# Antibody Fv mutations against an SH3 domain-containing protein

Target, an SH3 domain-containing protein (possibly one domain of it): MKIRNNIVRALAASAFGLTLTAAGIATAGTATAASLPKACKGNVWVEPQKQVADTAVNLRSGPGTKYTSKGILYKNTRFSEYCTNWNYNWGYGKVASGPNKGKWGWVSTFHLHY

Starting Fv: VH: QVQLQESGPGLVKPSETLSLTCTVSGFSGRYYQDHWVRQAPGKGLEWLGVIDSSGDTSYNTPFTSRLTISVDTSKNQFSLKLSSVTAADTAVYYCARTDYNYNAHWGQGTLVTVSS VL: EIVLTQSPDFQSVTPKEKVTITCRASQSVEISLHWYQQKPDQSPKLLIKHISKLVSGIPSRFSGSGSGTDFTLTINSLEAEDAATYYCQQDNSKPVTFGQGTKLEIK

Structure prediction before any mutation:
Amino acid sequence: MKIRNNIVRALAASAFGLTLTAAGIATAGTATAASLPKACKGNVWVEPQKQVADTAVNLRSGPGTKYTSKGILYKNTRFSEYCTNWNYNWGYGKVASGPNKGKWGWVSTFHLHY
Amino acid sequence: QVQLQESGPGLVKPSETLSLTCTVSGFSGRYYQDHWVRQAPGKGLEWLGVIDSSGDTSYNTPFTSRLTISVDTSKNQFSLKLSSVTAADTAVYYCARTDYNYNAHWGQGTLVTVSS
Amino acid sequence: EIVLTQSPDFQSVTPKEKVTITCRASQSVEISLHWYQQKPDQSPKLLIKHISKLVSGIPSRFSGSGSGTDFTLTINSLEAEDAATYYCQQDNSKPVTFGQGTKLEIK
């Protein structure tokens, strides 16, 4: 299984010279970036990273297995990832296909790939 | 190719401030966390705190009143200041950087002795 | 704070033996459990990340396993160069914590 590689993310953000001190979305500056959860303390991307689930995974209300599942993303479900938590193990974003399309939540990054 | 190097005084008097700087070279990633970890002679590893690439800090509980971690992005450096030191703060101090792929890069460590 | 307790504290071993070191967490660390090797007068070296992911350049005789609160580092055929202190480390929750260490010596 391929491990997620941030080289593509770095290239997509390479022209981005902004120091991300608070919210992490360059277009939002300070206040409007508040649409992302406070737990987004890891990566935050200018453009969401298009990911695909490699197995059935829970869409969770928070970054951890103790948080309530909002549904299941089945293998090959597309997921638009906007940020990660501080240890990079959970990605926050919007489900882009399948039964849970349009829902927001947290997915284990170890089951996401490009 | 990534190198971290601690620098600062090896001897600090009790009640004064321990001040160390870590200089990072050969690192090209945008997202990372910079840690300070120490090891008293003959003892295990103790995490002191972290500053991330966005400037957010977190400190281990015993150190919240005495520890400041800061960054100088123009010099690719991050620093530690630990105030009001005692002999119990004598240790090898390590700086470390972790990235989003869980690559961990450690400095060589520097011994700081707190003594009159 | 999550306490990591390693066992044993010390082990004297013969080359070619299989060695196991355990790490027990006071509460679940999910997959955020890592293993470090530290040789005398050297900085710690990451061996295994996320329970079982071998870091590039680390010999395949090292492996990790476990889940939740109980984890094991295994060295399947000990080499003399493996004499070191081994630490488990978690970063599921802040503060980041290390186990107390397991020292391996070669007979």
């Amino acid at each position: 299984m391929k491990i997620r590689n941030n080289i593509v993310r770095a290239l997509a953000a390479s022209a981005f010279g902004l120091t991300l001190t608070a919210a992490g979305i360059a277009t939002a500056g300070t206040a409007t970036a508040a649409s992302l959860p406070k737990a987004c303390k890891g990566n935050v991307w200018v453009e969401p990273q298009k990911q695909v689930a490699d197995t059935a995974v829970n869409l969770r209300s928070g970054p951890g297995t103790k948080y309530t599942s909002k549904g299941i993303l089945y293998k090959n479900t597309r997921f638009s990832e906007y940020c990660t938590n501080w240890n990079y193990n959970w990605g926050y974003g919007k489900v882009a296909s399948g039964p849970n399309k349009g829902k927001w939540g947290w997915v284990s990054t170890f089951h996401l790939h490009y | 190719q990534v190198q971290l190097q601690e620098s600062g005084p090896g001897l600090v008097k009790p009640s004064e401030t321990l001040s160390l700087t870590c200089t990072v070279s050969g690192f090209s990633g945008r997202y990372y966390q910079d840690h300070w970890v120490r090891q008293a002679p003959g003892k295990g590893l103790e995490w002191l705190g972290v500053i991330d690439s966005s400037g957010d800090t977190s400190y281990n509980t015993p150190f919240t009143s005495r520890l400041t971690i800061s960054v100088d992005t123009s010099k690719n450096q991050f620093s530690l200041k630990l105030s009001s030191v005692t002999a119990a703060d004598t240790a090898v101090y390590y700086c470390a950087r972790t990235d989003y792929n869980y690559n961990a890069h450690w400095g060589q460590g520097t011994l700081v002795t707190v003594s009159s | 704070e999550i306490v990591l307790t390693q066992s044993p504290d010390f082990q004297s071993v013969t080359p070619k033996e299989k060695v196991t070191i355990t790490c027990r967490a006071s509460q679940s660390v999910e997959i955020s459990l890592h293993w470090y090797q530290q040789k005398p007068d050297q900085s710690p070296k990451l061996l295994i990340k996320h329970i079982s992911k071998l870091v590039s350049g680390i010999p395949s005789r090292f492996s990790g396993s476990g889940s939740g609160t109980d984890f094991t580092l295994t060295i399947n055929s000990l080499e003399a160069e493996d004499a070191a202190t081994y630490y488990c480390q978690q970063d599921n929750s802040k503060p980041v914590t290390f186990g107390q260490g397991t020292k391996l010596e070669i007979k």

The site consists almost entirely of target loops. VH meets Asn6, Lys41, Asn43, Val44 and Tyr88, VL meets Gly64, Thr65, Asn87, Asn89 and Phe110, and both chains reach Trp86. Binder residues carry a VH or VL label, and unlabelled residues belong to the target. Numbering is sequential along each chain and follows no antibody scheme.

All structures and effects on binding are computed by a model, not measured.

## CDR-H1 and CDR-L1

Round 1 tests VH Arg30Trp, which is predicted to be neutral. The arginine, in CDR-H1, only grazes Ala13. With tryptophan the binder shifts, and the ring finds no lasting partner, so neither side chain seems to contribute much. The starting Fv remains the best design so far.

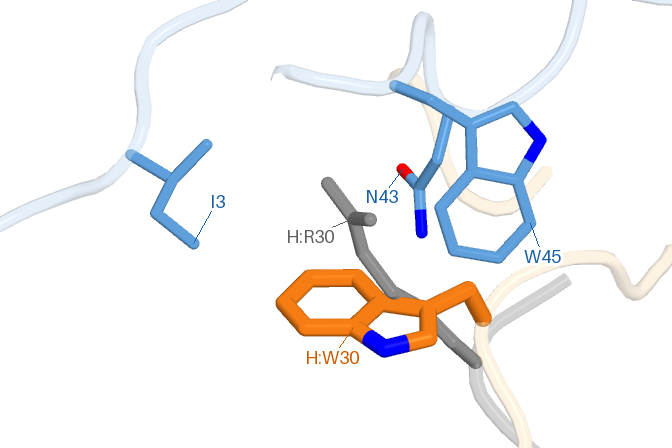
VH Arg30Trp, with the old binder laid onto the new pose, showing the old side chain in gray, the new one in orange and target Ile3, Asn43 and Trp45 in blue. Each close-up shows one of several predicted models, with close polar atoms joined by dashes; a bond that most other predictions lack is treated as absent in the text.

In round 2, VL Glu30Gln ranks far worse. This CDR-L1 glutamate lies against Gly64 and Thr65 and hydrogen-bonds to both the backbone and side chain of Thr65. The glutamine variant cannot be placed reliably on the target. As the side chains are similar in size, the likely loss is the charged carboxylate, a stronger hydrogen-bond acceptor than an amide.

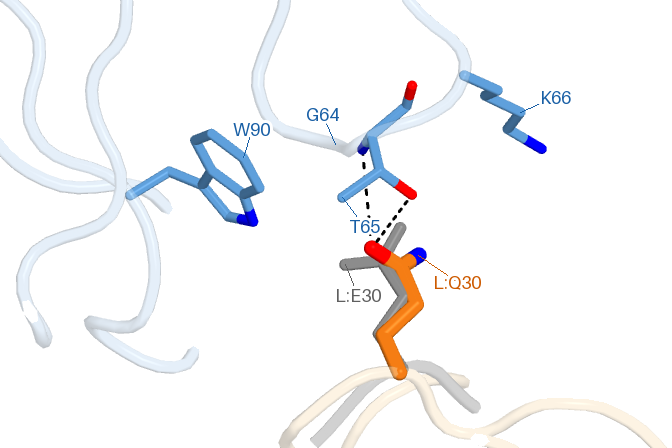
VL Glu30Gln with target Gly64, Thr65, Lys66 and Trp90.

Round 3 brings VH Tyr31Asn, which is expected to hurt. The tyrosine rests on Asn43 and hydrogen-bonds to the Val44 backbone, whereas the variant's binding mode is uncertain. Asparagine is polar, but probably too short to cover the same surface, and the tyrosine stays.

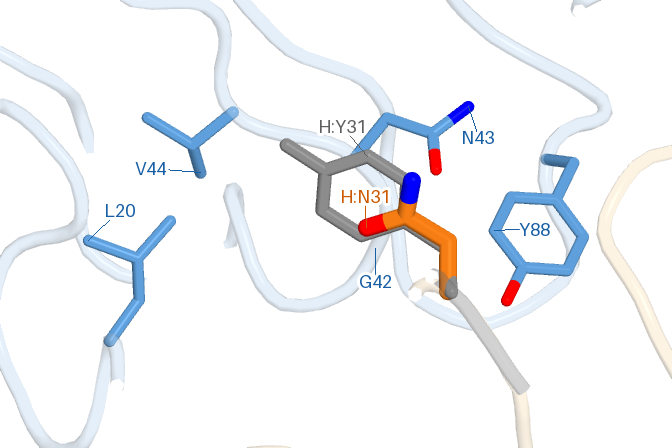
VH Tyr31Asn, laid onto the earlier design's pose, with target Gly42, Asn43, Val44 and Tyr88.

## CDR-L3 and CDR-L2

VL Asp91Val, in round 4, is predicted to be deleterious. The CDR-L3 aspartate sits against Trp86, and its backbone hydrogen-bonds to Asn87. Valine could in principle keep a backbone bond, yet no dependable complex emerges. Its branched, nonpolar side chain may disturb the loop shape that presents that backbone.

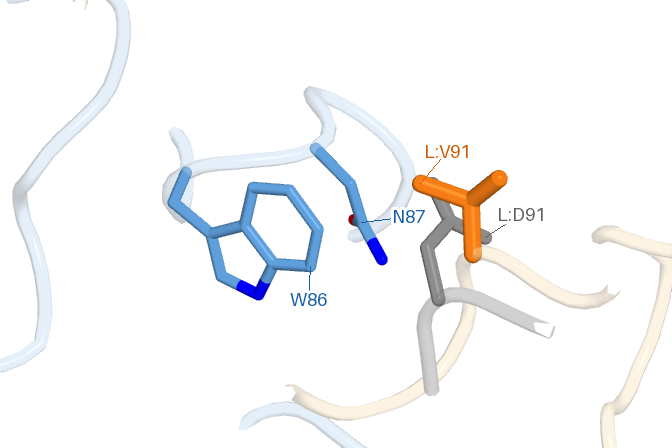
VL Asp91Val with target Trp86 and Asn87.

Next door, VL Asn92Tyr ranks worse in round 5. The asparagine makes only glancing contact with Trp86 and Asn87, and the variant has no well-defined pose, so the contacts do not explain the result. A large ring might crowd its neighbours in the loop.

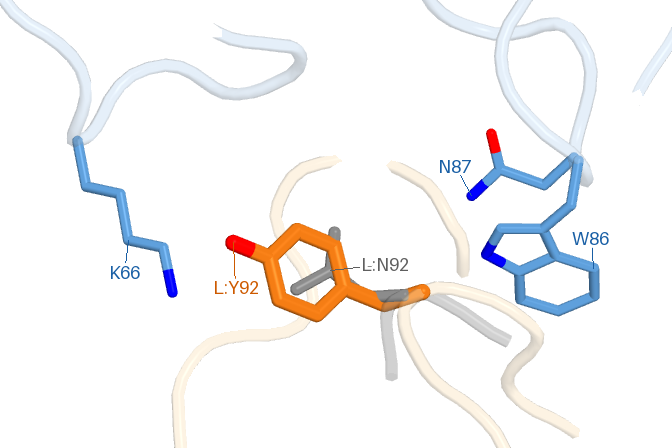
VL Asn92Tyr with target Lys66, Trp86 and Asn87.

Round 6 tries VL His50Met, which is predicted to be severely damaging. From CDR-L2, the histidine hydrogen-bonds to Asn89 and leans on Phe110. With methionine, the model cannot position the Fv with confidence. A flexible thioether is presumably a poor substitute for a flat ring that offers both packing and polar nitrogens.

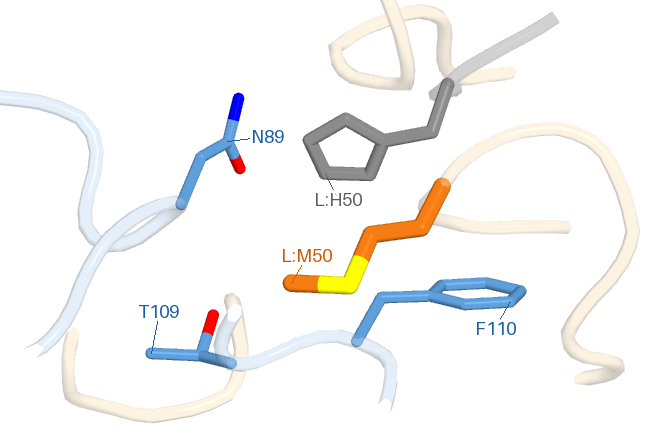
VL His50Met with target Asn89, Thr109 and Phe110.

## The VH loops

In round 7, VH Ser54Gln is predicted to be tolerated, with no gain. The CDR-H2 serine has no consistent target contact, while the longer glutamine reaches the Gly42 backbone with a hydrogen bond. The cost of ordering and desolvating a flexible side chain may cancel that bond's value. The starting Fv is still the best design so far.

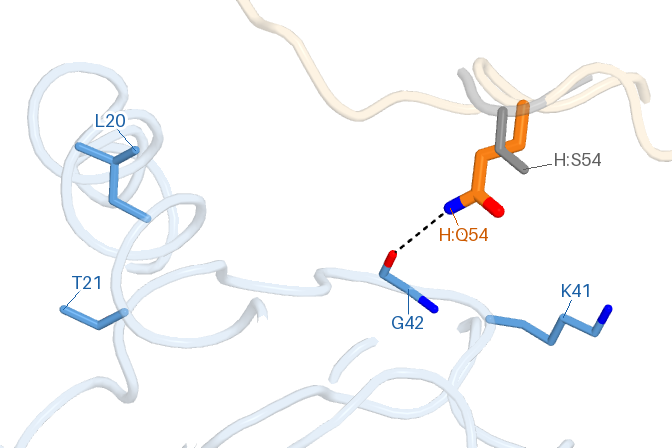
VH Ser54Gln with target Leu20, Thr21, Lys41 and Gly42.

Round 8 tests VH Tyr100Pro, which is expected to help. The CDR-H3 tyrosine lies against Asn6 and Tyr88. Proline keeps those partners and adds Asn43, so an aromatic ring appears unnecessary here. The compact proline may let the loop sit closer while restraining its backbone. The mutation is carried forward.

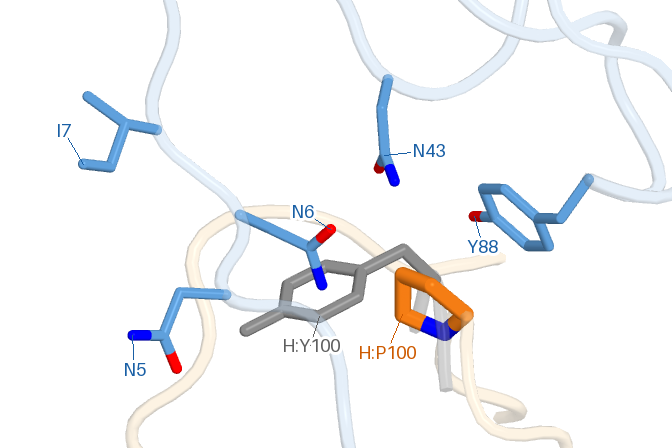
VH Tyr100Pro with target Asn5, Asn6, Asn43 and Tyr88.

On this new background, VH Ser54Thr ranks about the same in round 9. Neither serine nor threonine holds a contact with the target, so the extra methyl group seems to have nothing to act on. Serine is retained.

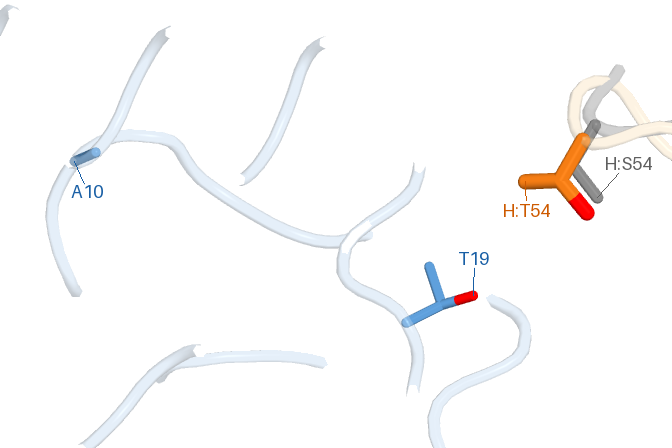
VH Ser54Thr with target Ala10 and Thr19.

VH Gln33Asn, in round 10, is predicted to be beneficial. The glutamine hydrogen-bonds to the Trp86 backbone and also packs against that residue. Asparagine, a methylene shorter, keeps the bond but gives up the packing, and the backbone of VH Tyr32 gains a hydrogen bond to Tyr88. The shorter link plausibly draws CDR-H1 toward the target. This variant becomes the best design so far.

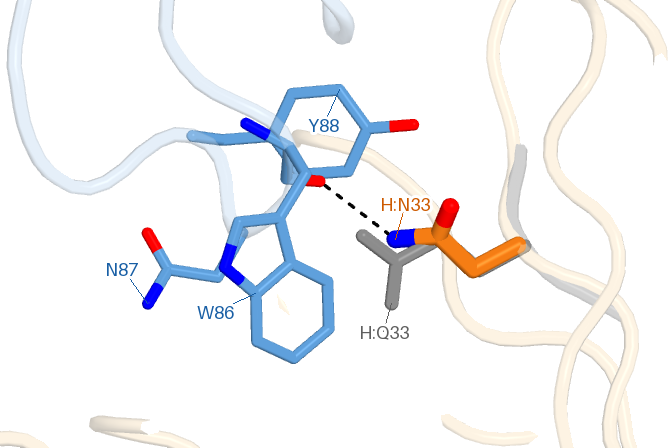
VH Gln33Asn, with the old binder laid onto the new pose, beside target Trp86, Asn87 and Tyr88.

Round 11 tries VH Tyr31Met, which is predicted to be neutral. By now the tyrosine touches Asn43, Val44 and Tyr88 and still hydrogen-bonds to the Val44 backbone. Methionine settles against Gly42 and Tyr88 in a shifted pose, and VL Glu30 loses a hydrogen bond it had formed with Trp90. Together with round 3, this suggests that size and packing surface matter more here than hydrogen bonding. Tyrosine is kept.

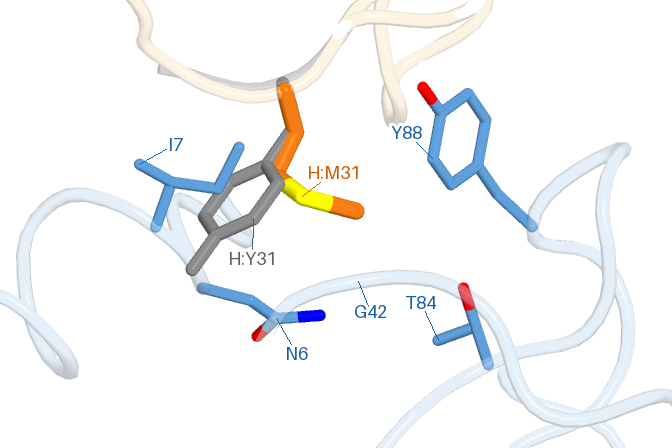
VH Tyr31Met, with the old binder laid onto the new pose, beside target Asn6, Gly42 and Tyr88.

## VL at Trp86 and Phe110

In round 12, VL Lys94Trp is predicted to be strongly deleterious. The CDR-L3 lysine lies against Trp86, where its methylenes can cover the indole and its charge could add a cation–π interaction. The variant yields no trustworthy pose, perhaps because tryptophan is both bulky and uncharged.

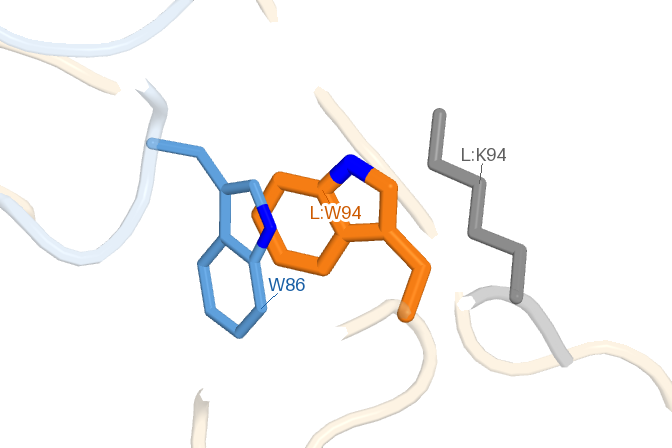
VL Lys94Trp with target Trp86.

At the same position, VL Lys94Pro ranks far worse in round 13. Again the Trp86 contact gives way to an uncertain complex. Proline lacks both the reach and the charge of lysine, and it may also distort the loop.

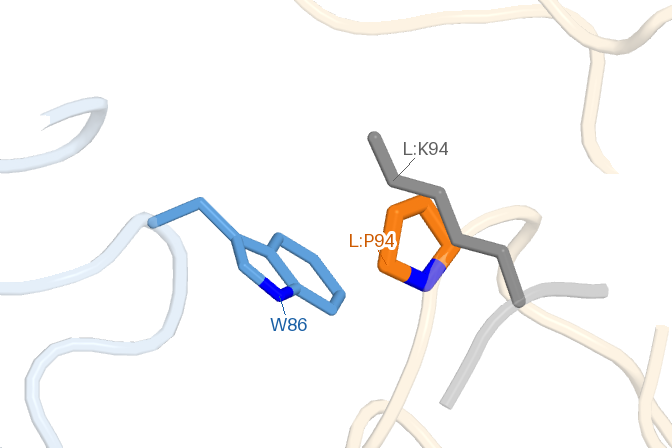
VL Lys94Pro with target Trp86.

Round 14 repeats VL His50Met on the current background, and it is again expected to hurt badly. Histidine still engages Asn89 and Phe110, and methionine still leaves the binding mode unresolved. The VH mutations apparently do not make up for losing this ring.

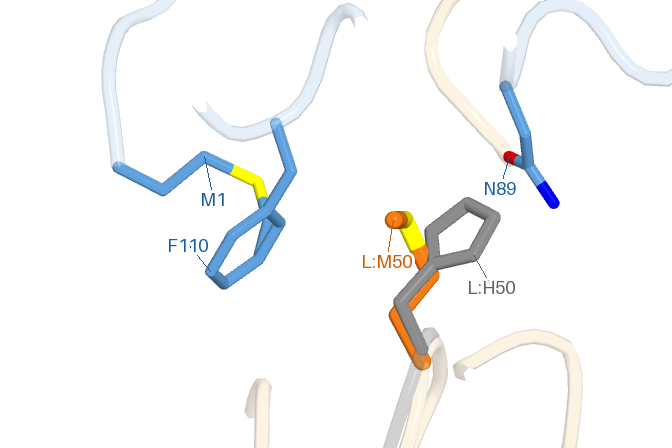
VL His50Met with target Met1, Asn89 and Phe110.

In round 15, VL Lys53Thr is predicted to be highly advantageous. The CDR-L2 lysine touches Phe110, whereas threonine makes no persistent contact. The binder shifts, so that VH Asn33 now packs against Trp86 and VH Ser54 against Lys41. One reading is that the long, charged lysine holds the Fv in a less favorable orientation, and shortening it lets VH settle. The mutation joins the best design so far.

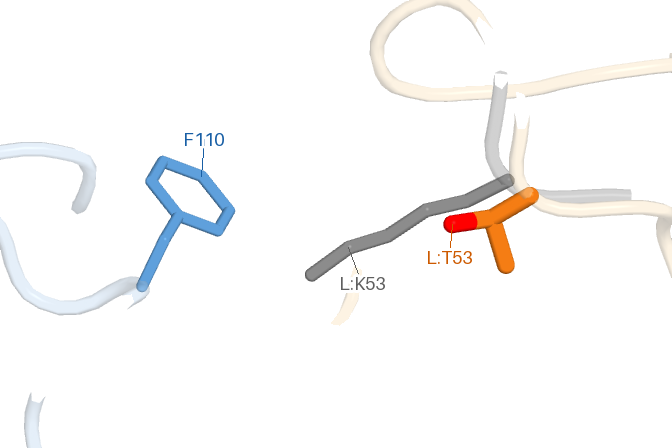
VL Lys53Thr with target Phe110.

Round 16 tests VL Lys94Met, which ranks far worse. Methionine rests on Trp86 as lysine does, but the pose moves, and the packing of VH Asn33 on Trp86 and VH Ser54 on Lys41 is lost. Similar length therefore seems insufficient. Tryptophan, proline and methionine all remove the positive charge, which is the simplest shared explanation, though an unproven one.

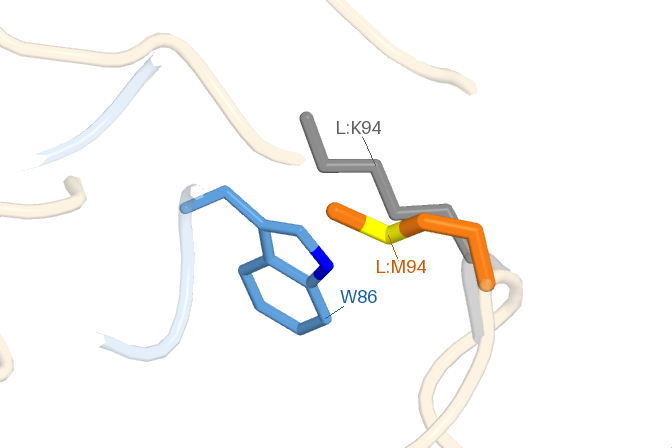
VL Lys94Met with target Trp86.

## The whole interface

The best design overall comes from round 15. It carries VH Gln33Asn, VH Tyr100Pro and VL Lys53Thr, ranks far better than the start, and has a confidently predicted interface.

Final Fv: VH: QVQLQESGPGLVKPSETLSLTCTVSGFSGRYYNDHWVRQAPGKGLEWLGVIDSSGDTSYNTPFTSRLTISVDTSKNQFSLKLSSVTAADTAVYYCARTDPNYNAHWGQGTLVTVSS VL: EIVLTQSPDFQSVTPKEKVTITCRASQSVEISLHWYQQKPDQSPKLLIKHISTLVSGIPSRFSGSGSGTDFTLTINSLEAEDAATYYCQQDNSKPVTFGQGTKLEIK

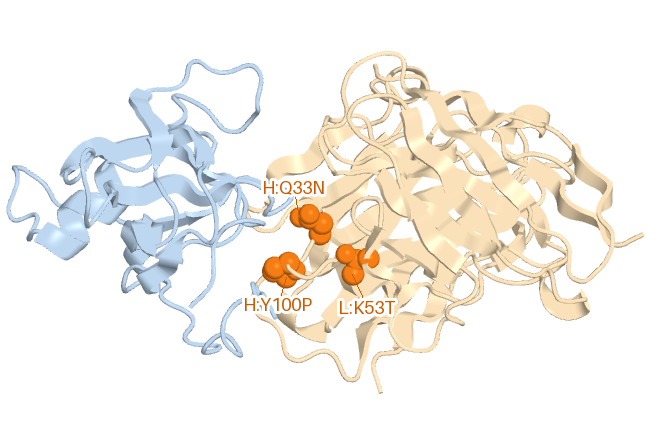
The final complex, with the target in pale blue, the binder in pale orange and the side chains that differ from the start as orange spheres.

The predictions favor a binder that holds the Trp86 to Asn89 loop with both chains, and they are strictest about VL. They call for a carboxylate at VL Glu30 to hydrogen-bond with Thr65 and Trp90, an imidazole at VL His50 against Phe110, and a long, positively charged side chain at VL Lys94 on Trp86. VL Asp91 supports the contact with Trp86 and Asn87. VL Ile31 on Phe110 and VL Ser32 at Asn89 complete this side, though neither is tested.

In VH, the predictions favor a large packing side chain at position 31, a short amide at 33 for the Trp86 backbone, and proline at 100, which ends up against Arg9 and Tyr88. The salt bridge from VH Asp56 to Lys41 is present in both the starting and final designs, but is also untested.

At VL position 53, a small threonine is preferred to lysine, even at the cost of a direct contact. The changes to avoid are neutralizing VL Glu30 or VL Lys94, trading VL His50 for methionine, shrinking VH Tyr31 to asparagine, and placing valine at VL position 91 or tyrosine at VL position 92.